# Fitting a minibinder to a DUF3558 domain-containing protein

How can a small protein grip a surface where alanines and valines lie among acidic and aromatic side chains? Covering nonpolar atoms is generally favorable, but polar groups that lose their water need new partners. This is the problem posed by the strands and loops of our target, a DUF3558 domain-containing protein from Micromonosporaceae.

All structures and outcomes here are a structural model's predictions, plausible but untested by experiment.

Target sequence: MRSRLFALGAAVALLALAGCTDKEADAATLPPVQIVQQPAASAGGACILWDYAFIEEKLGVKFNVAAADQIDDTSTCVVQTERDDWPYLALSVVESTKADADLFTEELTPKKATKVKGLGKAGYRLISKATGGHGPTVEIGWLSEAAQLQTLRFTFAKEASGDDVKQMSPKLLSLAKAMDTTGG

Starting minibinder, 92 residues: GLRMAFTPALRAAFKAFMRDVLGEQADYLTDEELDEIAAEGDMDFFFDELRKVLPDERELDYALALLRKYFGPGIAQLLVRHLRHYFDRRNR

Each trial makes replacements in the parent sequence, meaning the best binder design so far.

## 1. Ala5 and Ile37

What happens on changing Ala5 to Asn in the binder's strand and Ile37 to Val in its second helix?

Result: Predicted binding is about the same, so neither is kept. Asn5 retains the backbone hydrogen bond with target Ala66 and adds bonds to target Pro39 and Ser42. However, the binder shifts, Val37 trades target Val12 for Leu15, and packing is lost elsewhere. Gains and losses may cancel.

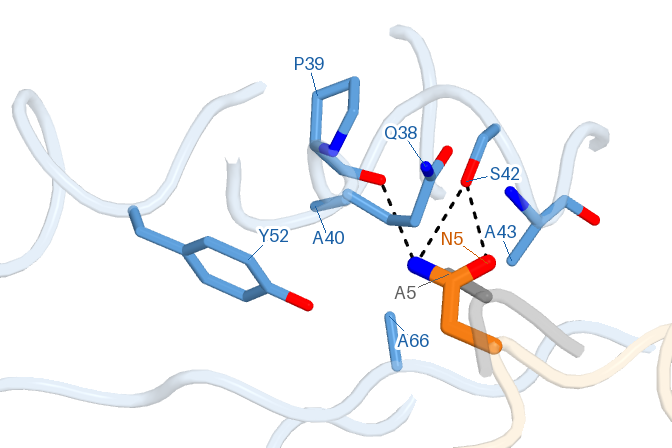
Ala5 to Asn, with the old side chain gray, the new one orange, and target residues including Pro39, Ser42 and Ala66 blue. In every panel, a dashed line is a polar contact in that particular model; the discussion ignores those that don't recur across predictions.

## 2. Ala5

How does Ala5 to Gln fare on its own?

Result: The calculation favors it, and Gln5 enters the parent sequence. Backbone pairing with target Ala66 persists, while the new amide hydrogen-bonds to the target's Ser42, Tyr52 and the backbones of Pro39 and Ala66. Glutamine's length probably lets it reach polar partners that alanine leaves unused.

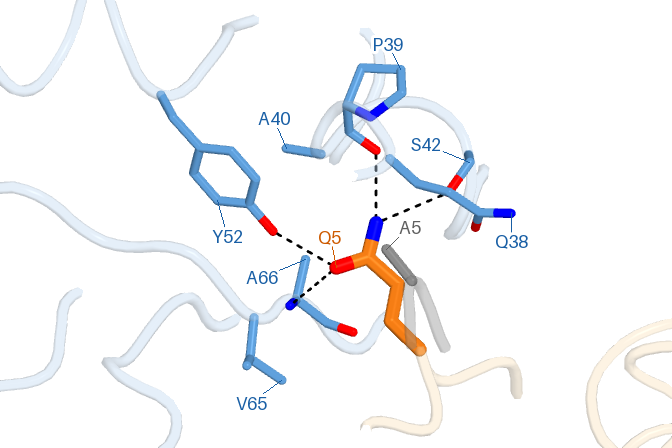
Ala5 to Gln, with target Pro39, Ser42, Tyr52 and Ala66.

## 3. Leu10 and His82

What about Leu10 to Tyr in the first helix, with His82 to Gln in the fifth?

Result: The calculation has no clear preference, and the parent sequence stays. Tyr10 packs against target Val65 and hydrogen-bonds to target Gln80. Gln82 keeps histidine's bond to target Asp69 and adds one to the target's Gln70 backbone. Lost packing by binder Phe45 and His85 may offset these additions.

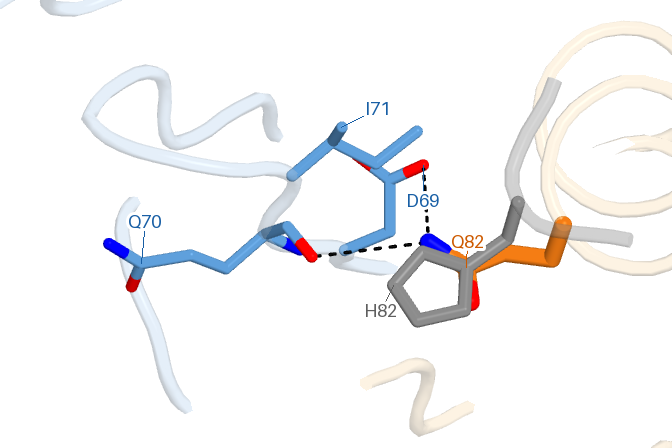
His82 to Gln, with target Asp69, Gln70 and Ile71.

## 4. Phe45 and Phe71

What follows from Phe45 to Ala in the third helix and Phe71 to Lys in the fourth?

Result: This is a far poorer predicted binder. Ala45 loses the ring's contacts with target Ala11 and Leu14, Lys71 only grazes target Asp85, and the binder shifts. Lost nonpolar packing is a plausible cause, but either replacement could be responsible.

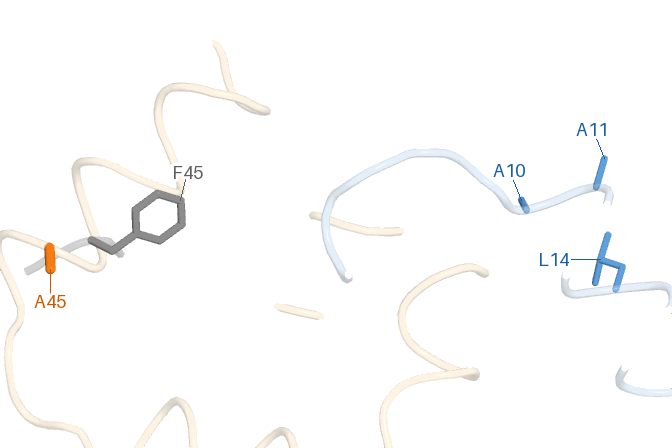
Phe45 to Ala, with target Ala10, Ala11 and Leu14.

## 5. Leu2 and Pro73

How does the design respond to Leu2 to Ile, just before the strand, and Pro73 to Tyr in the fifth helix?

Result: It becomes a better predicted binder, and both are carried forward. Ile2 rests against target Asp69 as leucine did. Tyr73 keeps proline's contacts with target Asp85, Trp86 and Tyr88, reaches His134, and bonds to Asp85 through its backbone. As the binder shifts, its Arg68 gains a salt bridge to target Asp85. An aromatic ring may suit this aromatic patch, although tyrosine's effect is not isolated.

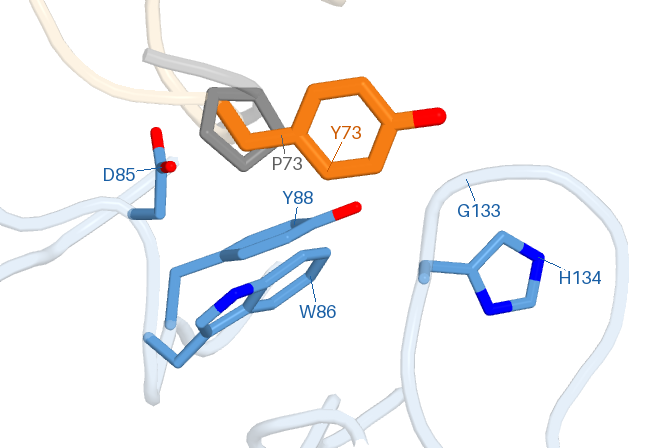
Pro73 to Tyr, with target Asp85, Trp86, Tyr88 and His134.

## 6. Gln5 and Phe71

What is the effect of Gln5 to Arg with Phe71 to Val?

Result: The pair is strongly disfavored. The binder docks differently, with Arg5 pairing with the backbone of target Ala68 instead of Ala66, and glutamine's hydrogen-bond network is gone. Val71 retains a backbone bond to target Gln80, so position 5 is the likelier, though unproven, cause.

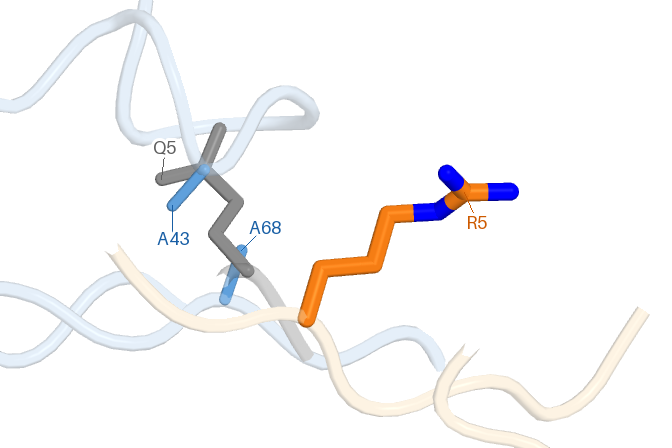
Gln5 to Arg near target Ala43 and Ala68, with the old binder overlaid on the new pose.

## 7. Ala9

What does Ala9 to Arg do in the first helix?

Result: Predicted binding is much poorer. Alanine only brushes target Glu82 and Arg83, whereas arginine lies against Glu82 without forming a salt bridge. The binder shifts, losing its Lys69 backbone bond to target Arg83 but gaining one from Gly74 to target Gln80. These contacts do not readily explain so large a penalty.

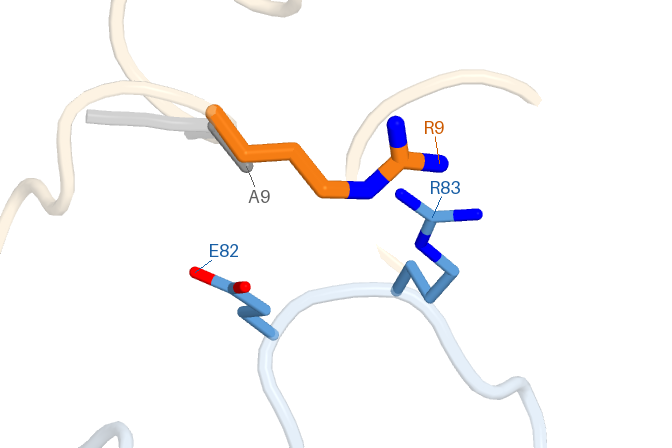
Ala9 to Arg near target Glu82 and Arg83, with the old binder overlaid on the new pose.

## 8. Arg3

Does Arg3 to Lys, in the strand, make a difference?

Result: Predicted binding is essentially unchanged, and Arg3 stays. Both residues touch target Ala43 and pair with the backbone of target Ala68, a bond that either can supply through its main chain.

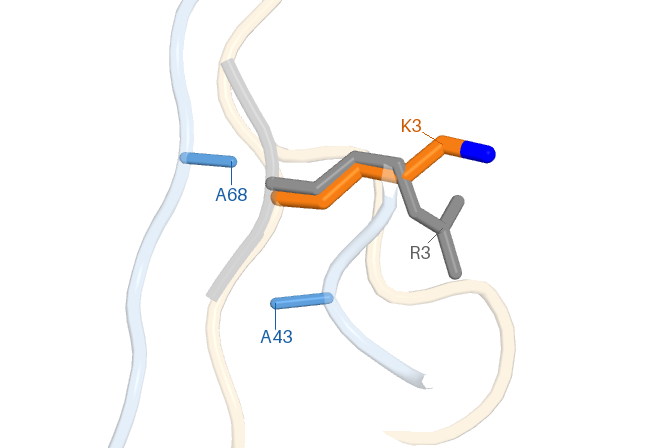
Arg3 to Lys near target Ala43 and Ala68, with the old binder overlaid on the new pose.

## 9. Arg68 and Tyr73

What comes of Arg68 to Glu in the fourth helix, together with Tyr73 to Phe?

Result: The calculation strongly disfavors them. Glu68 loses the salt bridge to target Asp85. Phe73 still meets target Trp86, Tyr88 and His134, but also lets go of Asp85. Repulsion between the two carboxylates is a reasonable explanation, though the missing hydroxyl is not tested separately.

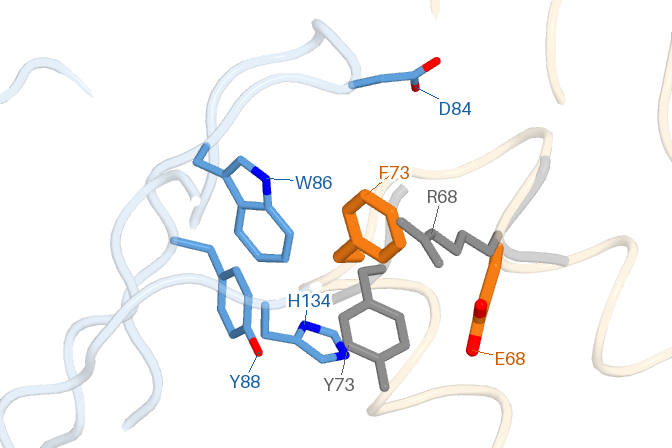
Tyr73 to Phe and Arg68 to Glu, with target Trp86, Tyr88 and His134 and the old binder overlaid on the new pose.

## 10. Gly72 and Leu78

How do Gly72 to Pro, in a loop, and Leu78 to Ala, in the fifth helix, fare?

Result: They give a much poorer predicted binder. Leu78 spans target Ala67, Ala68, Asp69, Thr76 and Val78, while alanine scarcely reaches Asp69. Pro72 gains packing against target Gln80 and Glu82, but the binder shifts and its Arg68 salt bridge breaks. Both the uncovered strand surface and a stiffer loop may contribute.

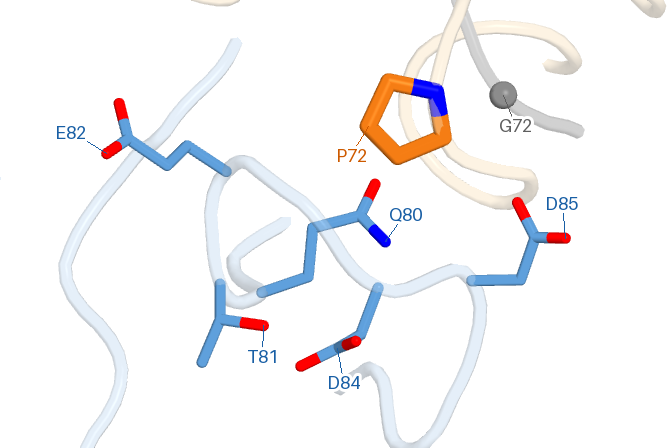
Gly72 to Pro near target Gln80 and Glu82, with the old binder overlaid on the new pose.

## 11. Gln5 and Phe71

What if Gln5 to Phe accompanies Phe71 to Gln?

Result: The combination is heavily disfavored. The binder cannot be placed reliably, so its new contacts are unknown. Phenylalanine cannot make glutamine's side-chain bonds to target Ser42 and Tyr52, which may be part of the reason.

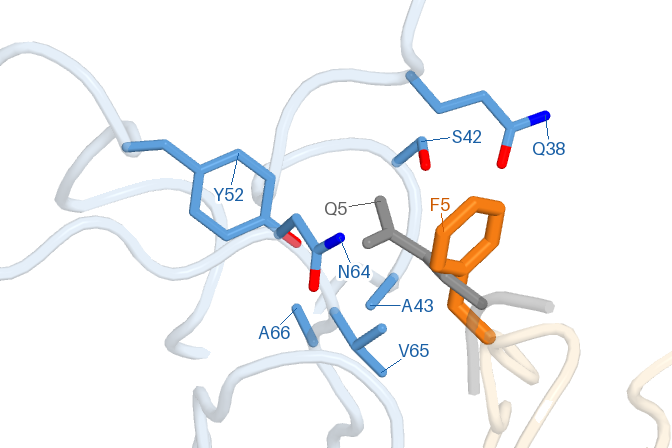
Gln5 to Phe, superimposed on the earlier pose near target Ser42, Tyr52 and Ala66.

## 12. Gly74 and Gln77

Within the fifth helix, what do Gly74 to Gln and Gln77 to Asn bring?

Result: The variant is a far poorer predicted binder, with no dependable docking arrangement. In the parent sequence, Gly74 lightly touches target Val78, Gln80, Asp85 and Tyr88, and Gln77 skims that same tyrosine. A side chain at position 74 may crowd this approach.

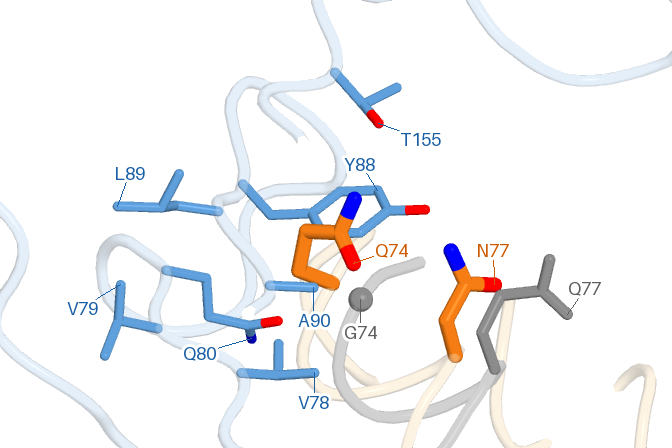
Gly74 to Gln and Gln77 to Asn, superimposed on the earlier pose near target Val78, Gln80 and Tyr88.

## 13. Phe71 and Arg81

Where does Phe71 to His lead when joined by Arg81 to Asn in the fifth helix?

Result: The calculation disfavors this by a wide margin. His71 keeps the backbone bond to target Gln80, but Asn81 hardly reaches target Ile71, against which arginine packed, and the binder docks differently. These local changes alone do not explain the size of the drop.

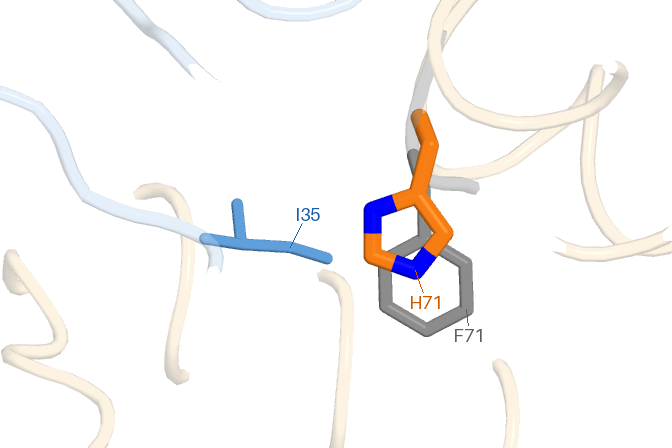
Phe71 to His, with target Ile35 and the old binder overlaid on the new pose.

## 14. Gly74

What does Gly74 to Phe do by itself?

Result: Predicted binding is far poorer, and no trustworthy complex emerges. This time position 74 is isolated. Glycine's light contacts with target Val78, Gln80, Asp85 and Tyr88 probably mark a space too tight for a large side chain.

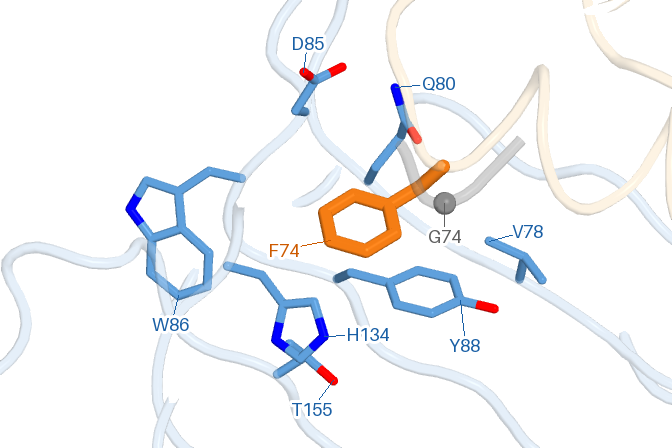
Gly74 to Phe, with target Val78, Gln80, Asp85 and Tyr88.

## 15. Arg68 and Leu78

How does Arg68 to His combine with Leu78 to Arg?

Result: The pair is strongly disfavored, and the binder's placement is uncertain. Mostly neutral histidine is unlikely to preserve the salt bridge to target Asp85, while arginine would bring bulk and charge where leucine covers target Ala67 and Val78. Either could be costly.

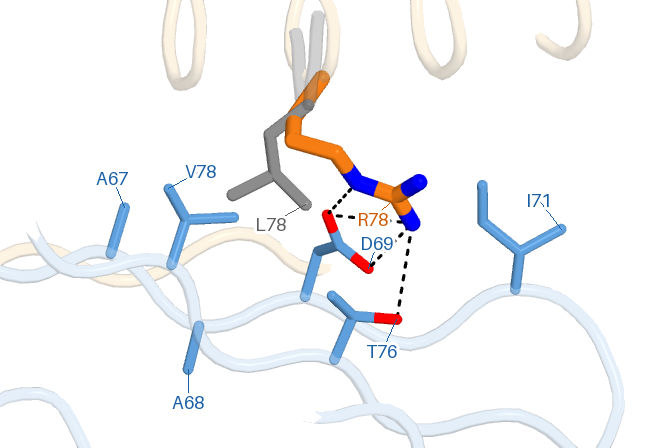
Leu78 to Arg, with target Ala67, Asp69, Thr76 and Val78.

## 16. Leu10 and Gly74

What happens with Leu10 to Asn and Gly74 to His?

Result: A much poorer predicted binder emerges, with no reliable position on the target. Asparagine may forfeit leucine's packing against target Val65 and Arg83, and histidine fits the pattern of suspected crowding at position 74.

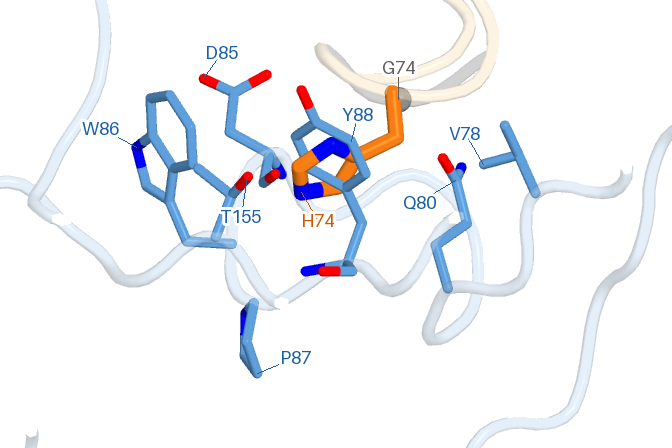
Gly74 to His, superimposed on the earlier pose near target Val78, Gln80 and Tyr88.

## 17. Ile2 and His82

What follows from Ile2 to Leu and His82 to Arg?

Result: The calculation favors the pair, and both join the parent sequence. Leu2 restores the starting residue and still touches target Asp69. Arg82 turns histidine's hydrogen bond with that aspartate into a salt bridge and also bonds to the target's Gln70 backbone. Elsewhere, binder Tyr28 meets target Arg2 and the binder's Gly74 backbone bonds to target Gln80. Charge pairing plausibly helps, though neither replacement is tested alone.

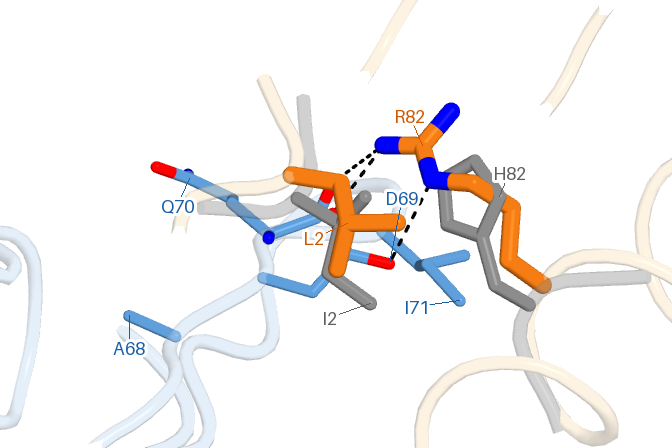
His82 to Arg and Ile2 to Leu near target Asp69 and Gln70, with the old binder overlaid on the new pose.

## 18. Ala9 and Gln77

How does Ala9 to Arg fare alongside Gln77 to Asp?

Result: This is a poorer predicted binder, so neither is kept. Both positions previously made only glancing contact. Now Arg9 hydrogen-bonds to the target's Glu82 backbone and Asp77 to target Tyr88. However, binder Leu10 and Ala13 lose packing against target Arg83, as does binder Arg68 against target Asp85, which may outweigh the new bonds.

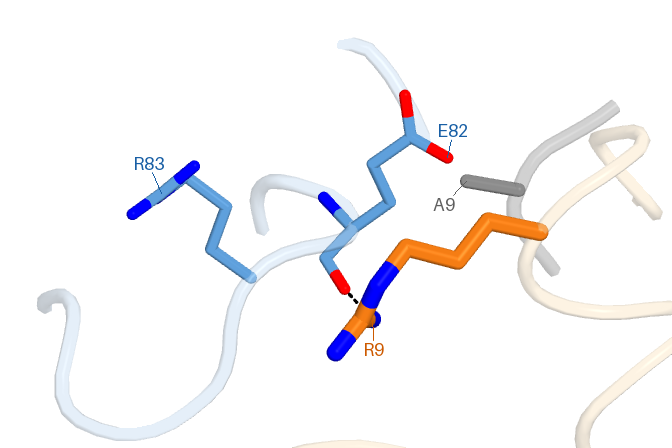
Ala9 to Arg, with target Glu82 and Arg83.

## What the predictions favor

The best design comes from trial 17 and is a far better predicted binder than the start. It differs by Ala5 to Gln, Pro73 to Tyr and His82 to Arg, and its interface is modelled with confidence.

Final sequence: GLRMQFTPALRAAFKAFMRDVLGEQADYLTDEELDEIAAEGDMDFFFDELRKVLPDERELDYALALLRKYFGYGIAQLLVRRLRHYFDRRNR

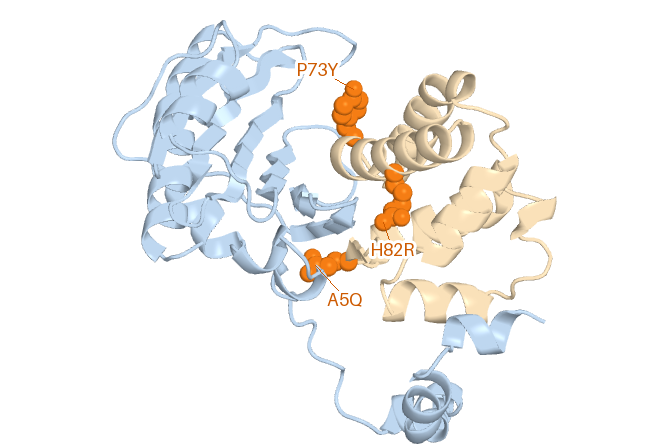
The whole final complex, with the target pale blue, the binder pale orange and side chains that differ from the start as orange spheres.

The predictions favor a binder strand paired with the backbone of target Ala66 and Ala68, with a long, neutral amide at position 5 reaching target Ser42 and Tyr52. Gln5 is the only gain isolated by a single replacement, while position 3 accepts arginine or lysine.

Paired replacements suggest positive side chains at binder positions 68 and 82, facing target Asp85 and Asp69 respectively. They also support tyrosine at 73 against target Trp86 and Tyr88, and leucine at 78 across the target's strands.

The predictions argue against bulky replacements for binder Gly74 and against arginine at position 9. Every trial replacing binder Phe71 is also disfavored, though each includes a second replacement. Added hydrogen bonds are not enough by themselves, and should be weighed against the packing they displace.